User: A loop tyrosine stands out in the site on my target, a DUF1643 domain-containing protein from Croceicoccus. How does my 69-residue minibinder meet it?

Target: MNAALAIERIARWATAAKLDFRHDRAGGHGAVFSRCGRYRYLLWRDAGPGCELLGIAMLNPSKADHLHNDPTIARCHSRALEEGASLLVWNLFALRETDPLKLKKRRGPVGGRNDEATRLALEIAPRTIAAWGVHGAHRGRADQVARLAQESGYALMCLGVTKEGHPRHPLYLKKGTPMQGWPLQPISEPPSDTSTVPVALAAMSESR

Starting binder: MSNLDDFSREHLEHLLKILKRAQKALDEGERAEDIEFESIEGKPMGLEDWYPEEEVPEFIKEVESLLNQ

Computed backbone of the complex, before any changes:
């Protein structure tokens, strides 16, 4: 789906969900916030006419909005341009909080519309990079989102993983770092007779 | 190669400070997965969220080189 059609779908969703759809004059750059402004569900940056979206999913929003980048969004946009794509950013937690320790103490850090935003983002972007780091494990959120993607029939990518398997943040990674599938092994299912030992142990021993 | 040359001097100085503290912690035997620093954006993040630990010394040299231009 090209970015223009995708942004139109975002606008329709934001209107139906009574969210604040903010955009530049041309609609190529923008973001969707809760009406109170505490949550940012989606952010996009245009790469040019006809480009498809590249999704990048991080921990939670920082200071970037529909007009202004922070260093992280600037790097994400540069990565999308390397891929010939427009940027679509979403987060495990939609709450706009600069301090992850405060994020961990807040009620409702995910945001009431964030699962809808996540499903929409996965539908409109053919590829999505998981990039939320070690703190994505808070409240089991990374596993919840990975399951949501799998249930919807979408695979996630990453730009590398930590020793514990968390997908790395894009800010300082080398230019042109290749995408790879994430998680490196299937998400554990509820116990069944056919698979009680996750592939995770085998894949971790091979990563040495 | 990193894209460090598009960062501001202020950003590079912040990054150098955290990389040197990270290298000291690694030299003292701390595990990379236990080392956290505050990003330029004010967010605590794990060292490995950003960069493989074995590349920290080269990263320090690259940042130092840019700051001396």
């Amino acid at each position: 789906m090209n970015a223009a059609l995708a942004i139109e779908r975002i606008a329709r969703w934001a209107t139906a969900a009574k969210l604040d759809f903010r955009h530049d004059r041309a609609g190529g750059h923008g973001a969707v916030f809760s009406r109170c402004g505490r949550y940012r569900y989606l952010l996009w940056r245009d790469a040019g006419p006809g480009c498809e979206l590249l999704g990048i999913a991080m921990l939670n929003p920082s200071k970037a909005d529909h007009l202004h980048n922070d260093p992280t969004i600037a790097r994400c946009h540069s990565r999308a341009l390397e891929e010939g794509a427009s940027l679509l950013v979403w987060n495990l937690f939609a709450l706009r909080e600069t301090d992850p320790l405060k994020l961990k103490k807040r009620r409702g850090p995910v945001g009431g519309r964030n699962d809808e935003a996540t499903r929409l983002a996965l539908e409109i972007a053919p590829r999505t990079i998981a990039a939320w780091g070690v703190h994505g494990a808070h409240r089991g959120r990374a596993d919840q989102v990975a399951r949501l993607a799998q249930e919807s029939g979408y695979a996630l990518m990453c730009l590398g993983v930590t020793k514990e398997g968390h997908p790395r943040h894009p800010l300082y990674l080398k230019k042109g770092t290749p995408m790879q599938g994430w998680p490196l092994q299937p998400i554990s299912e509820p116990p069944s007779d056919t698979s009680t030992v996750p592939v995770a142990l085998a894949a971790m021993s091979e990563s040495r | 190669m990193s894209n460090l040359d598009d960062f501001s001097r202020e950003h590079l100085e912040h990054l150098l400070k955290i990389l040197k503290r990270a290298q000291k912690a690694l030299d003292e035997g701390e595990r990379a997965e236990d080392i956290e620093f505050e990003s330029i954006e004010g967010k605590p993040m794990g060292l490995e969220d950003w960069y493989p630990e074995e590349e920290v010394p080269e990263f320090i040299k690259e940042v130092e080189s840019l700051l001396n231009q």

Advisor: That is target Tyr172, surrounded by binder side chains including Phe7, His11, Leu15, Trp50 and Tyr51. All structures and binding outcomes here are computed predictions, not laboratory measurements. Each candidate is made from, and compared with, the current lead, initially your starting binder.

User: What does H11Y do in the first helix?

Advisor: Predicted affinity falls. Binder His11 touches target Pro71 and hydrogen-bonds to Tyr172. A tyrosine may fit poorly there, but the candidate has no reliably modelled placement to confirm that.

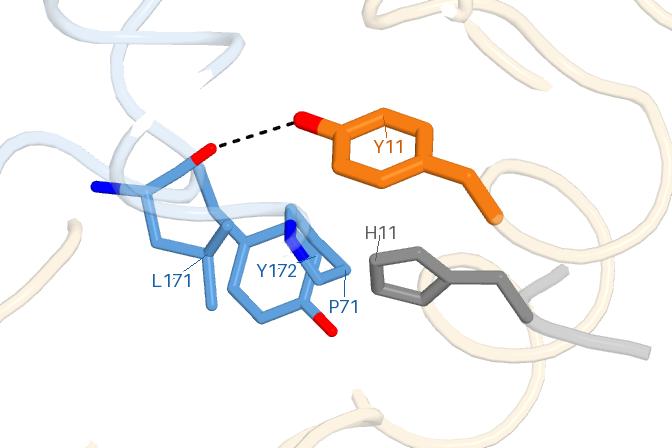
H11Y, old side chain gray and new orange, with target Pro71, Leu171 and Tyr172 in blue. In every panel, a dashed line is a polar contact in that particular model; only those that persist from model to model count as bonds in the text.

User: What about F7D with P44I?

Advisor: This candidate is predicted to bind far more weakly. Binder Phe7 lies against target Arg75, Leu171 and Tyr172, and binder Pro44 against target Pro100. The new arrangement is uncertain. Replacing an aromatic ring with a charge could be costly, but neither mutation is isolated.

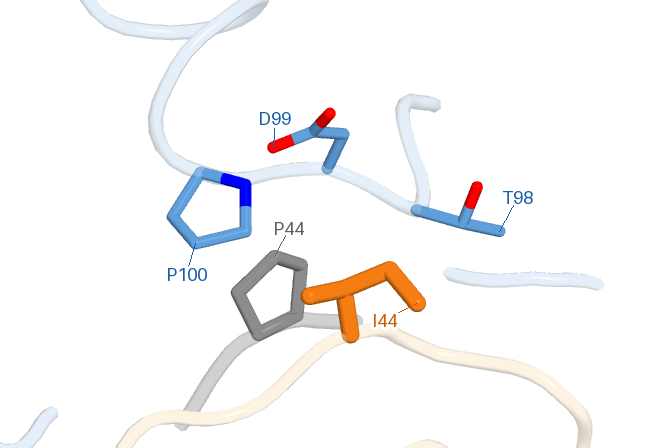
P44I beside target Thr98, Asp99 and Pro100.

User: And P44T with Y51F?

Advisor: Predicted binding is greatly improved, making this the current lead. In the second strand, binder Thr44 still meets target Pro100, while binder Phe51 stays against target Tyr172. Threonine generally suits strands better than proline, and phenylalanine has no hydroxyl to bury, but the unchanged contacts don't explain the gain.

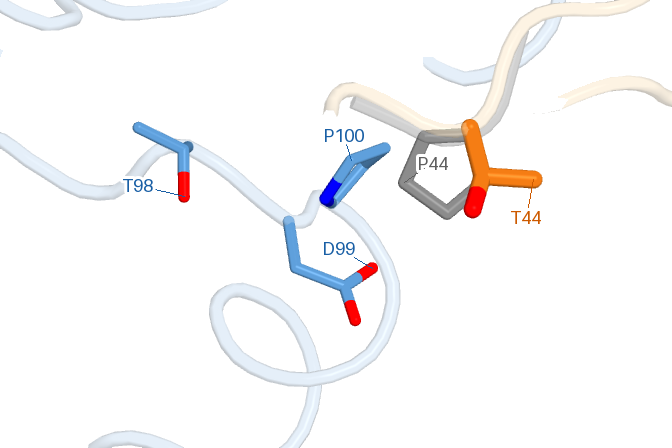
P44T beside target Thr98, Asp99 and Pro100.

User: How do L15Y and E48S fare?

Advisor: Predicted affinity rises, and both are carried forward. Binder Tyr15 keeps leucine's contact with target Tyr172 and adds a hydrogen bond to its backbone, which may help. Binder Ser48 retains target Thr162 and Arg168 but lets go of Lys163. Elsewhere, binder Asp5 and Asp6 gain salt bridges to target Lys175.

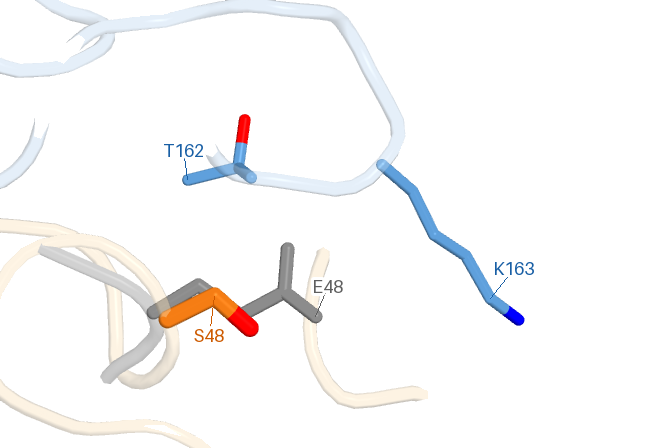
E48S near target Thr162 and Lys163.

User: What happens with N3E, near the amino terminus?

Advisor: It underperforms badly in silico. Binder Glu3 keeps most of asparagine's contacts but loses the side-chain hydrogen bond to target Arg75, and binder Phe7 leaves target Leu171. A neutral amide may fit better, despite the basic surroundings.

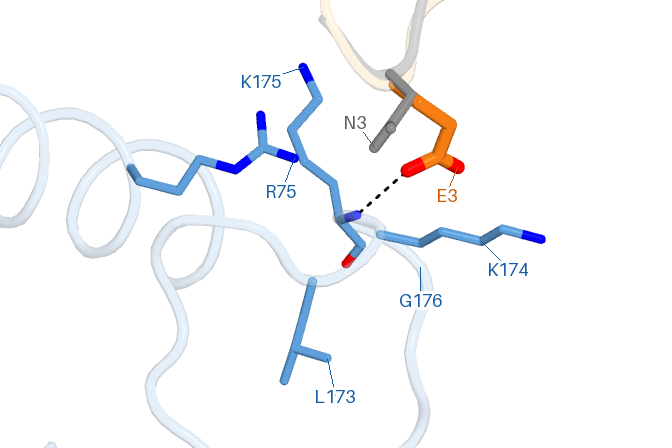
N3E among target Arg75, Lys174 and Lys175.

User: P52T together with F59K?

Advisor: Predicted binding is sharply reduced. Binder Pro52 rests on target Arg168, which threonine only grazes. In the second helix, binder Phe59 lies against target Lys174, where lysine brings positive charges together. Lost packing and repulsion could both contribute.

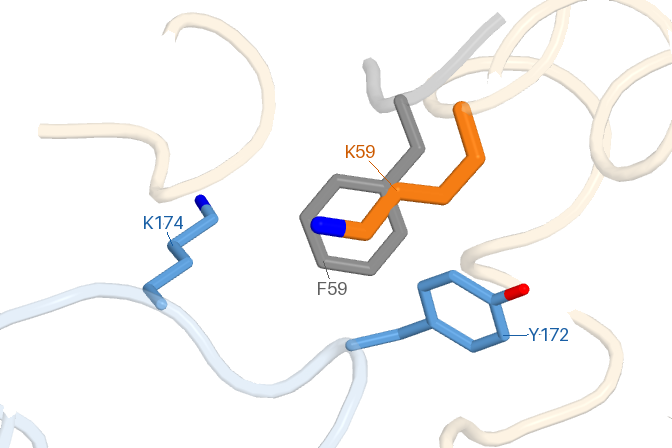
F59K near target Tyr172 and Lys174.

User: What about E41H and F59Q?

Advisor: The pair is far inferior by the score. Although close to the target's acidic Asp70, binder Glu41 hydrogen-bonds to the backbone and side chain of target Thr72, whereas histidine only touches Pro71. Binder Gln59 makes no lasting contact, so either loss may matter.

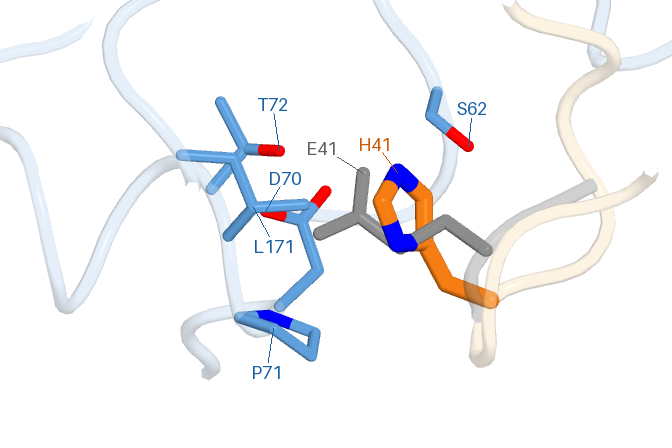
E41H beside target Asp70, Pro71 and Thr72.

User: And H11D with M45T?

Advisor: This candidate is predicted to bind more weakly. Binder Asp11 loses histidine's contacts with target Pro71 and Tyr172. Binder Thr45 trades methionine's packing against target His169 for a hydrogen bond to His135, which apparently doesn't offset the combined losses.

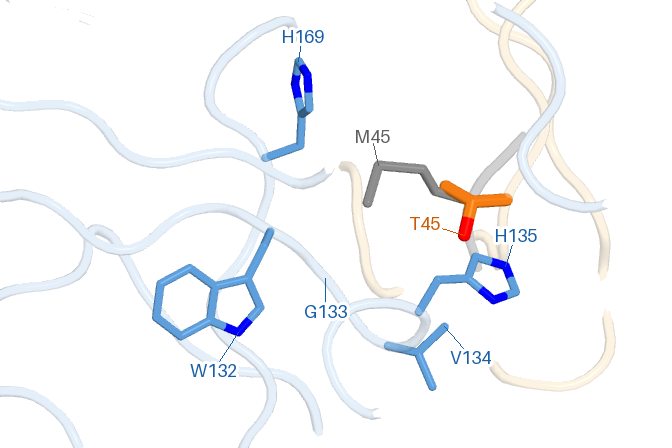
M45T near target His135 and His169.

User: What does Y15L do alone?

Advisor: Predicted affinity falls steeply. Leucine still touches target Tyr172, but its side chain cannot hydrogen-bond to that backbone, and binder Asp5 and Asp6 lose their bridges to target Lys175. This reversal suggests that Tyr15 drives the gain from L15Y with E48S.

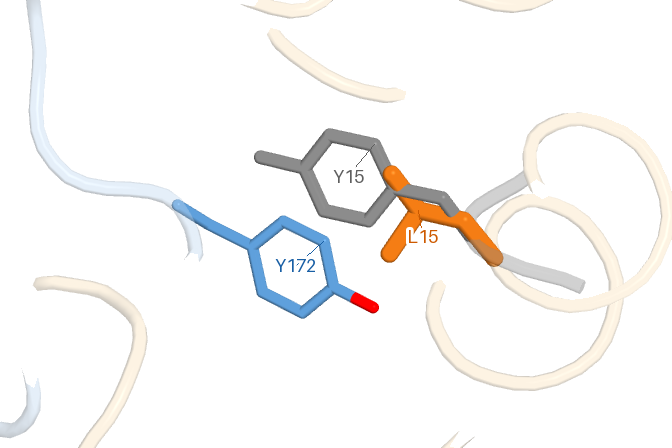
Y15L beside target Tyr172.

User: How about H14I with D49Y?

Advisor: Together they underperform by a wide margin in silico. Binder Asp49, in a loop, hydrogen-bonds to the backbones of target Val134 and His169. Tyrosine touches target Gly133 and His169 without those bonds, perhaps because it is too bulky. Binder His14 only brushes target Tyr172 and isoleucine makes no stable contact, though that mutation could also contribute.

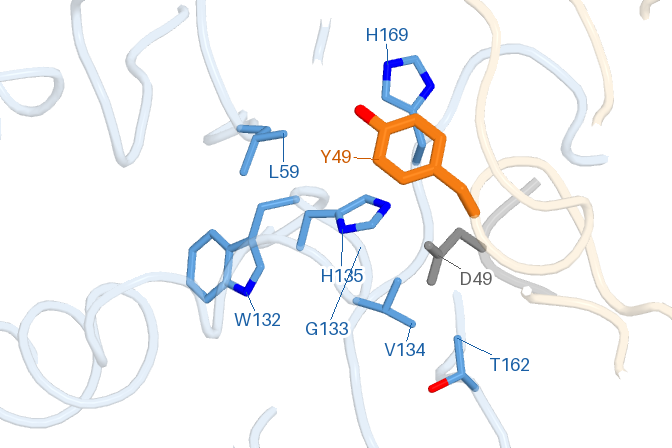
D49Y among target Gly133, Val134 and His169.

User: E33R plus F59M?

Advisor: Predicted binding is much reduced. Binder Arg33 turns a like-charge pairing with target Glu164 into a salt bridge, but binder Met59 hardly reaches target Lys174, where phenylalanine packs. Losing the ring may outweigh the better charge match, though the effects aren't separated.

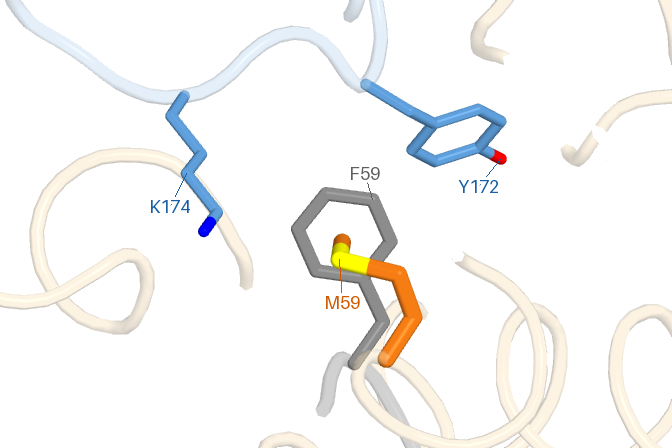
F59M near target Tyr172 and Lys174.

User: What comes of S48T?

Advisor: It is predicted to bind far more weakly. Threonine keeps serine's backbone hydrogen bond to target Arg168 but loses Thr162, while binder Ser39 and Ile40 lose contacts with target Tyr172. The branched side chain may distort this loop.

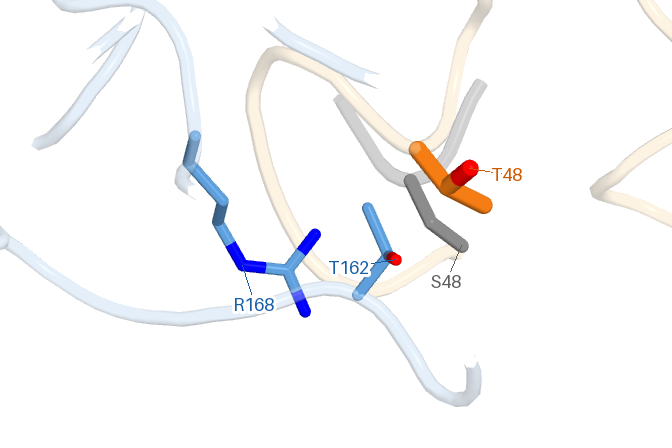
S48T beside target Thr162 and Arg168.

User: And M1G?

Advisor: Predicted affinity falls a long way. Neither residue holds a contact with the target, so there is no direct explanation. Elsewhere, binder Asn3 loses a hydrogen bond to target Arg75, and binder Phe7 leaves target Leu171.

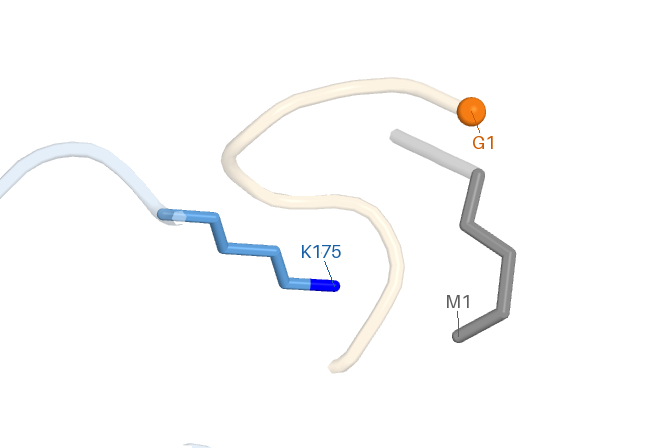
M1G with target Lys175.

User: What about S48D?

Advisor: It is predicted to bind more tightly and becomes the current lead. Binder Asp48 keeps serine's contacts, adding a salt bridge to target Arg168 and a hydrogen bond to the Lys163 backbone. A short acid seems well placed here, since the longer starting glutamate pairs with target Lys163 instead.

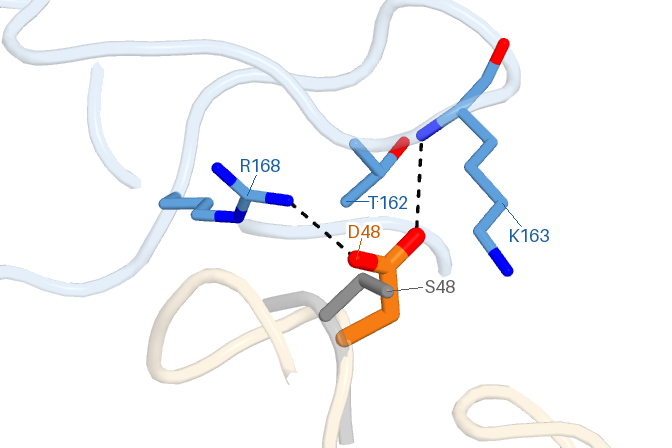
S48D among target Thr162, Lys163 and Arg168.

User: How do D49L and E55Y fare?

Advisor: They are greatly inferior by the score. Binder Leu49 keeps the backbone pairing with target His169 but lacks aspartate's hydrogen bond to Val134. Binder Tyr55 still touches target Lys174, without glutamate's salt bridge. Packing seems a poor substitute for these polar contacts.

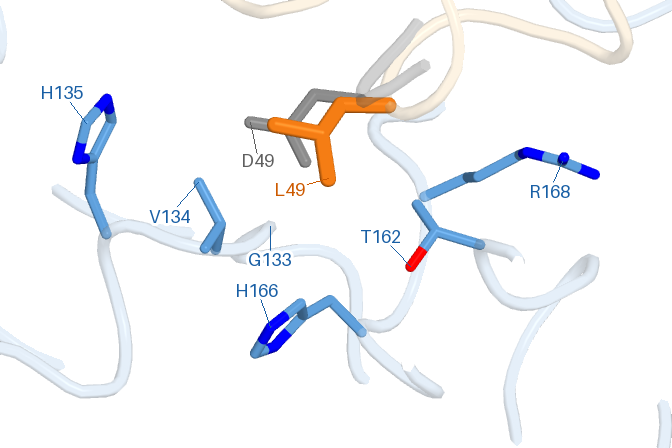
D49L near target Gly133, Val134 and Thr162.

User: Y15K with E53D?

Advisor: Predicted binding is strongly reduced. Binder Lys15 touches target Tyr172, as tyrosine does, and bonds to its backbone, while binder Asp53 preserves the bridge to target Lys163. These contacts don't explain the drop. Rearrangement might, as binder His11 and Phe37 lose interactions with target Tyr172 while others gain them.

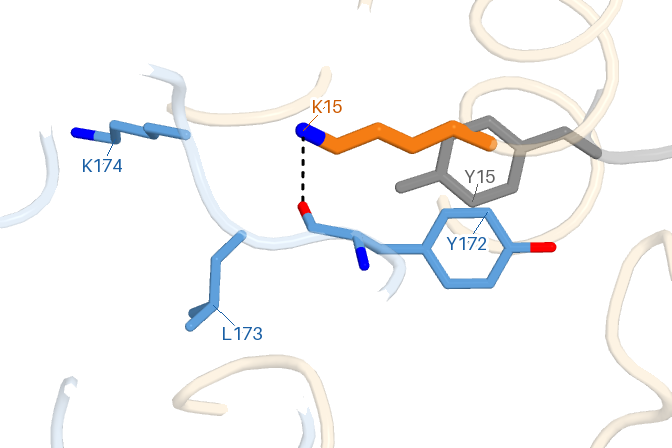
Y15K beside target Tyr172, Leu173 and Lys174.

User: And Y15L with W50E?

Advisor: This candidate underperforms heavily in silico. Binder Trp50 spans target His169, Leu171 and Tyr172; glutamate gains a hydrogen bond to His169 but loses Leu171. Binder Leu15 still meets target Tyr172, yet Y15L is already costly alone in an earlier lead, so the share due to W50E is unclear.

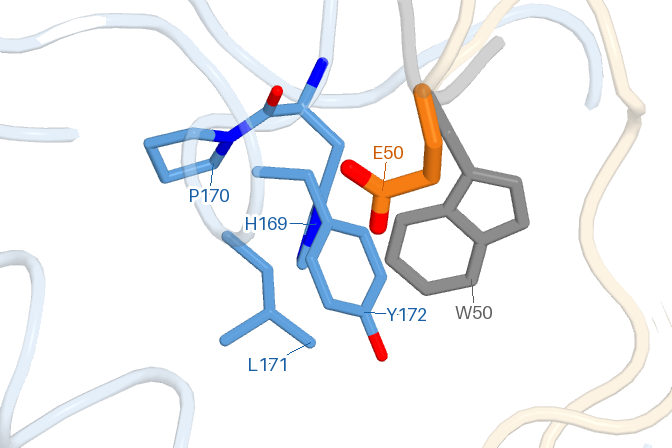
W50E among target His169, Leu171 and Tyr172.

User: Which design is best overall?

Advisor: The one carrying L15Y, P44T, E48D and Y51F relative to the start. It is predicted to bind far more tightly than the starting binder, with a confidently modelled interface.

Final binder: MSNLDDFSREHLEHYLKILKRAQKALDEGERAEDIEFESIEGKTMGLDDWFPEEEVPEFIKEVESLLNQ

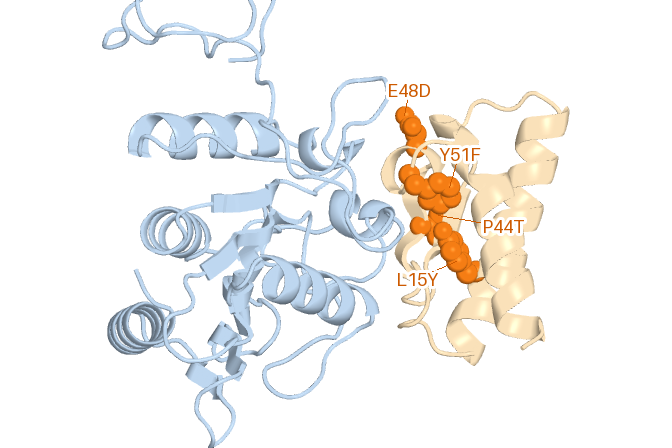
The final complex, target pale blue and binder pale orange, with side chains that differ from the start as orange spheres.

User: What does this target want from a binder?

Advisor: The predictions favor aromatic side chains around target Tyr172: binder Phe7, His11, Tyr15, Trp50 and Phe51. Tyr15 has direct support, although its hydrogen bond is absent from the final model, so the ring may matter more. Binder Thr44 and Phe51 are supported only as a pair.

Around that cluster, they favor well-placed polar groups, especially binder Asp48 at target Arg168 and binder Asn3 at target Arg75. Paired mutations also suggest keeping binder Glu41 at target Thr72, binder Asp49 at the backbone of target Val134, and binder Glu55 and Phe59 at target Lys174.

In the binder, they disfavor glutamate at 3, tyrosine at 11, leucine at 15, threonine at 48 and, for unclear reasons, glycine at 1. More tentatively, they argue against removing the interface's aromatic rings or trading its hydrogen-bonding acids for hydrophobic bulk.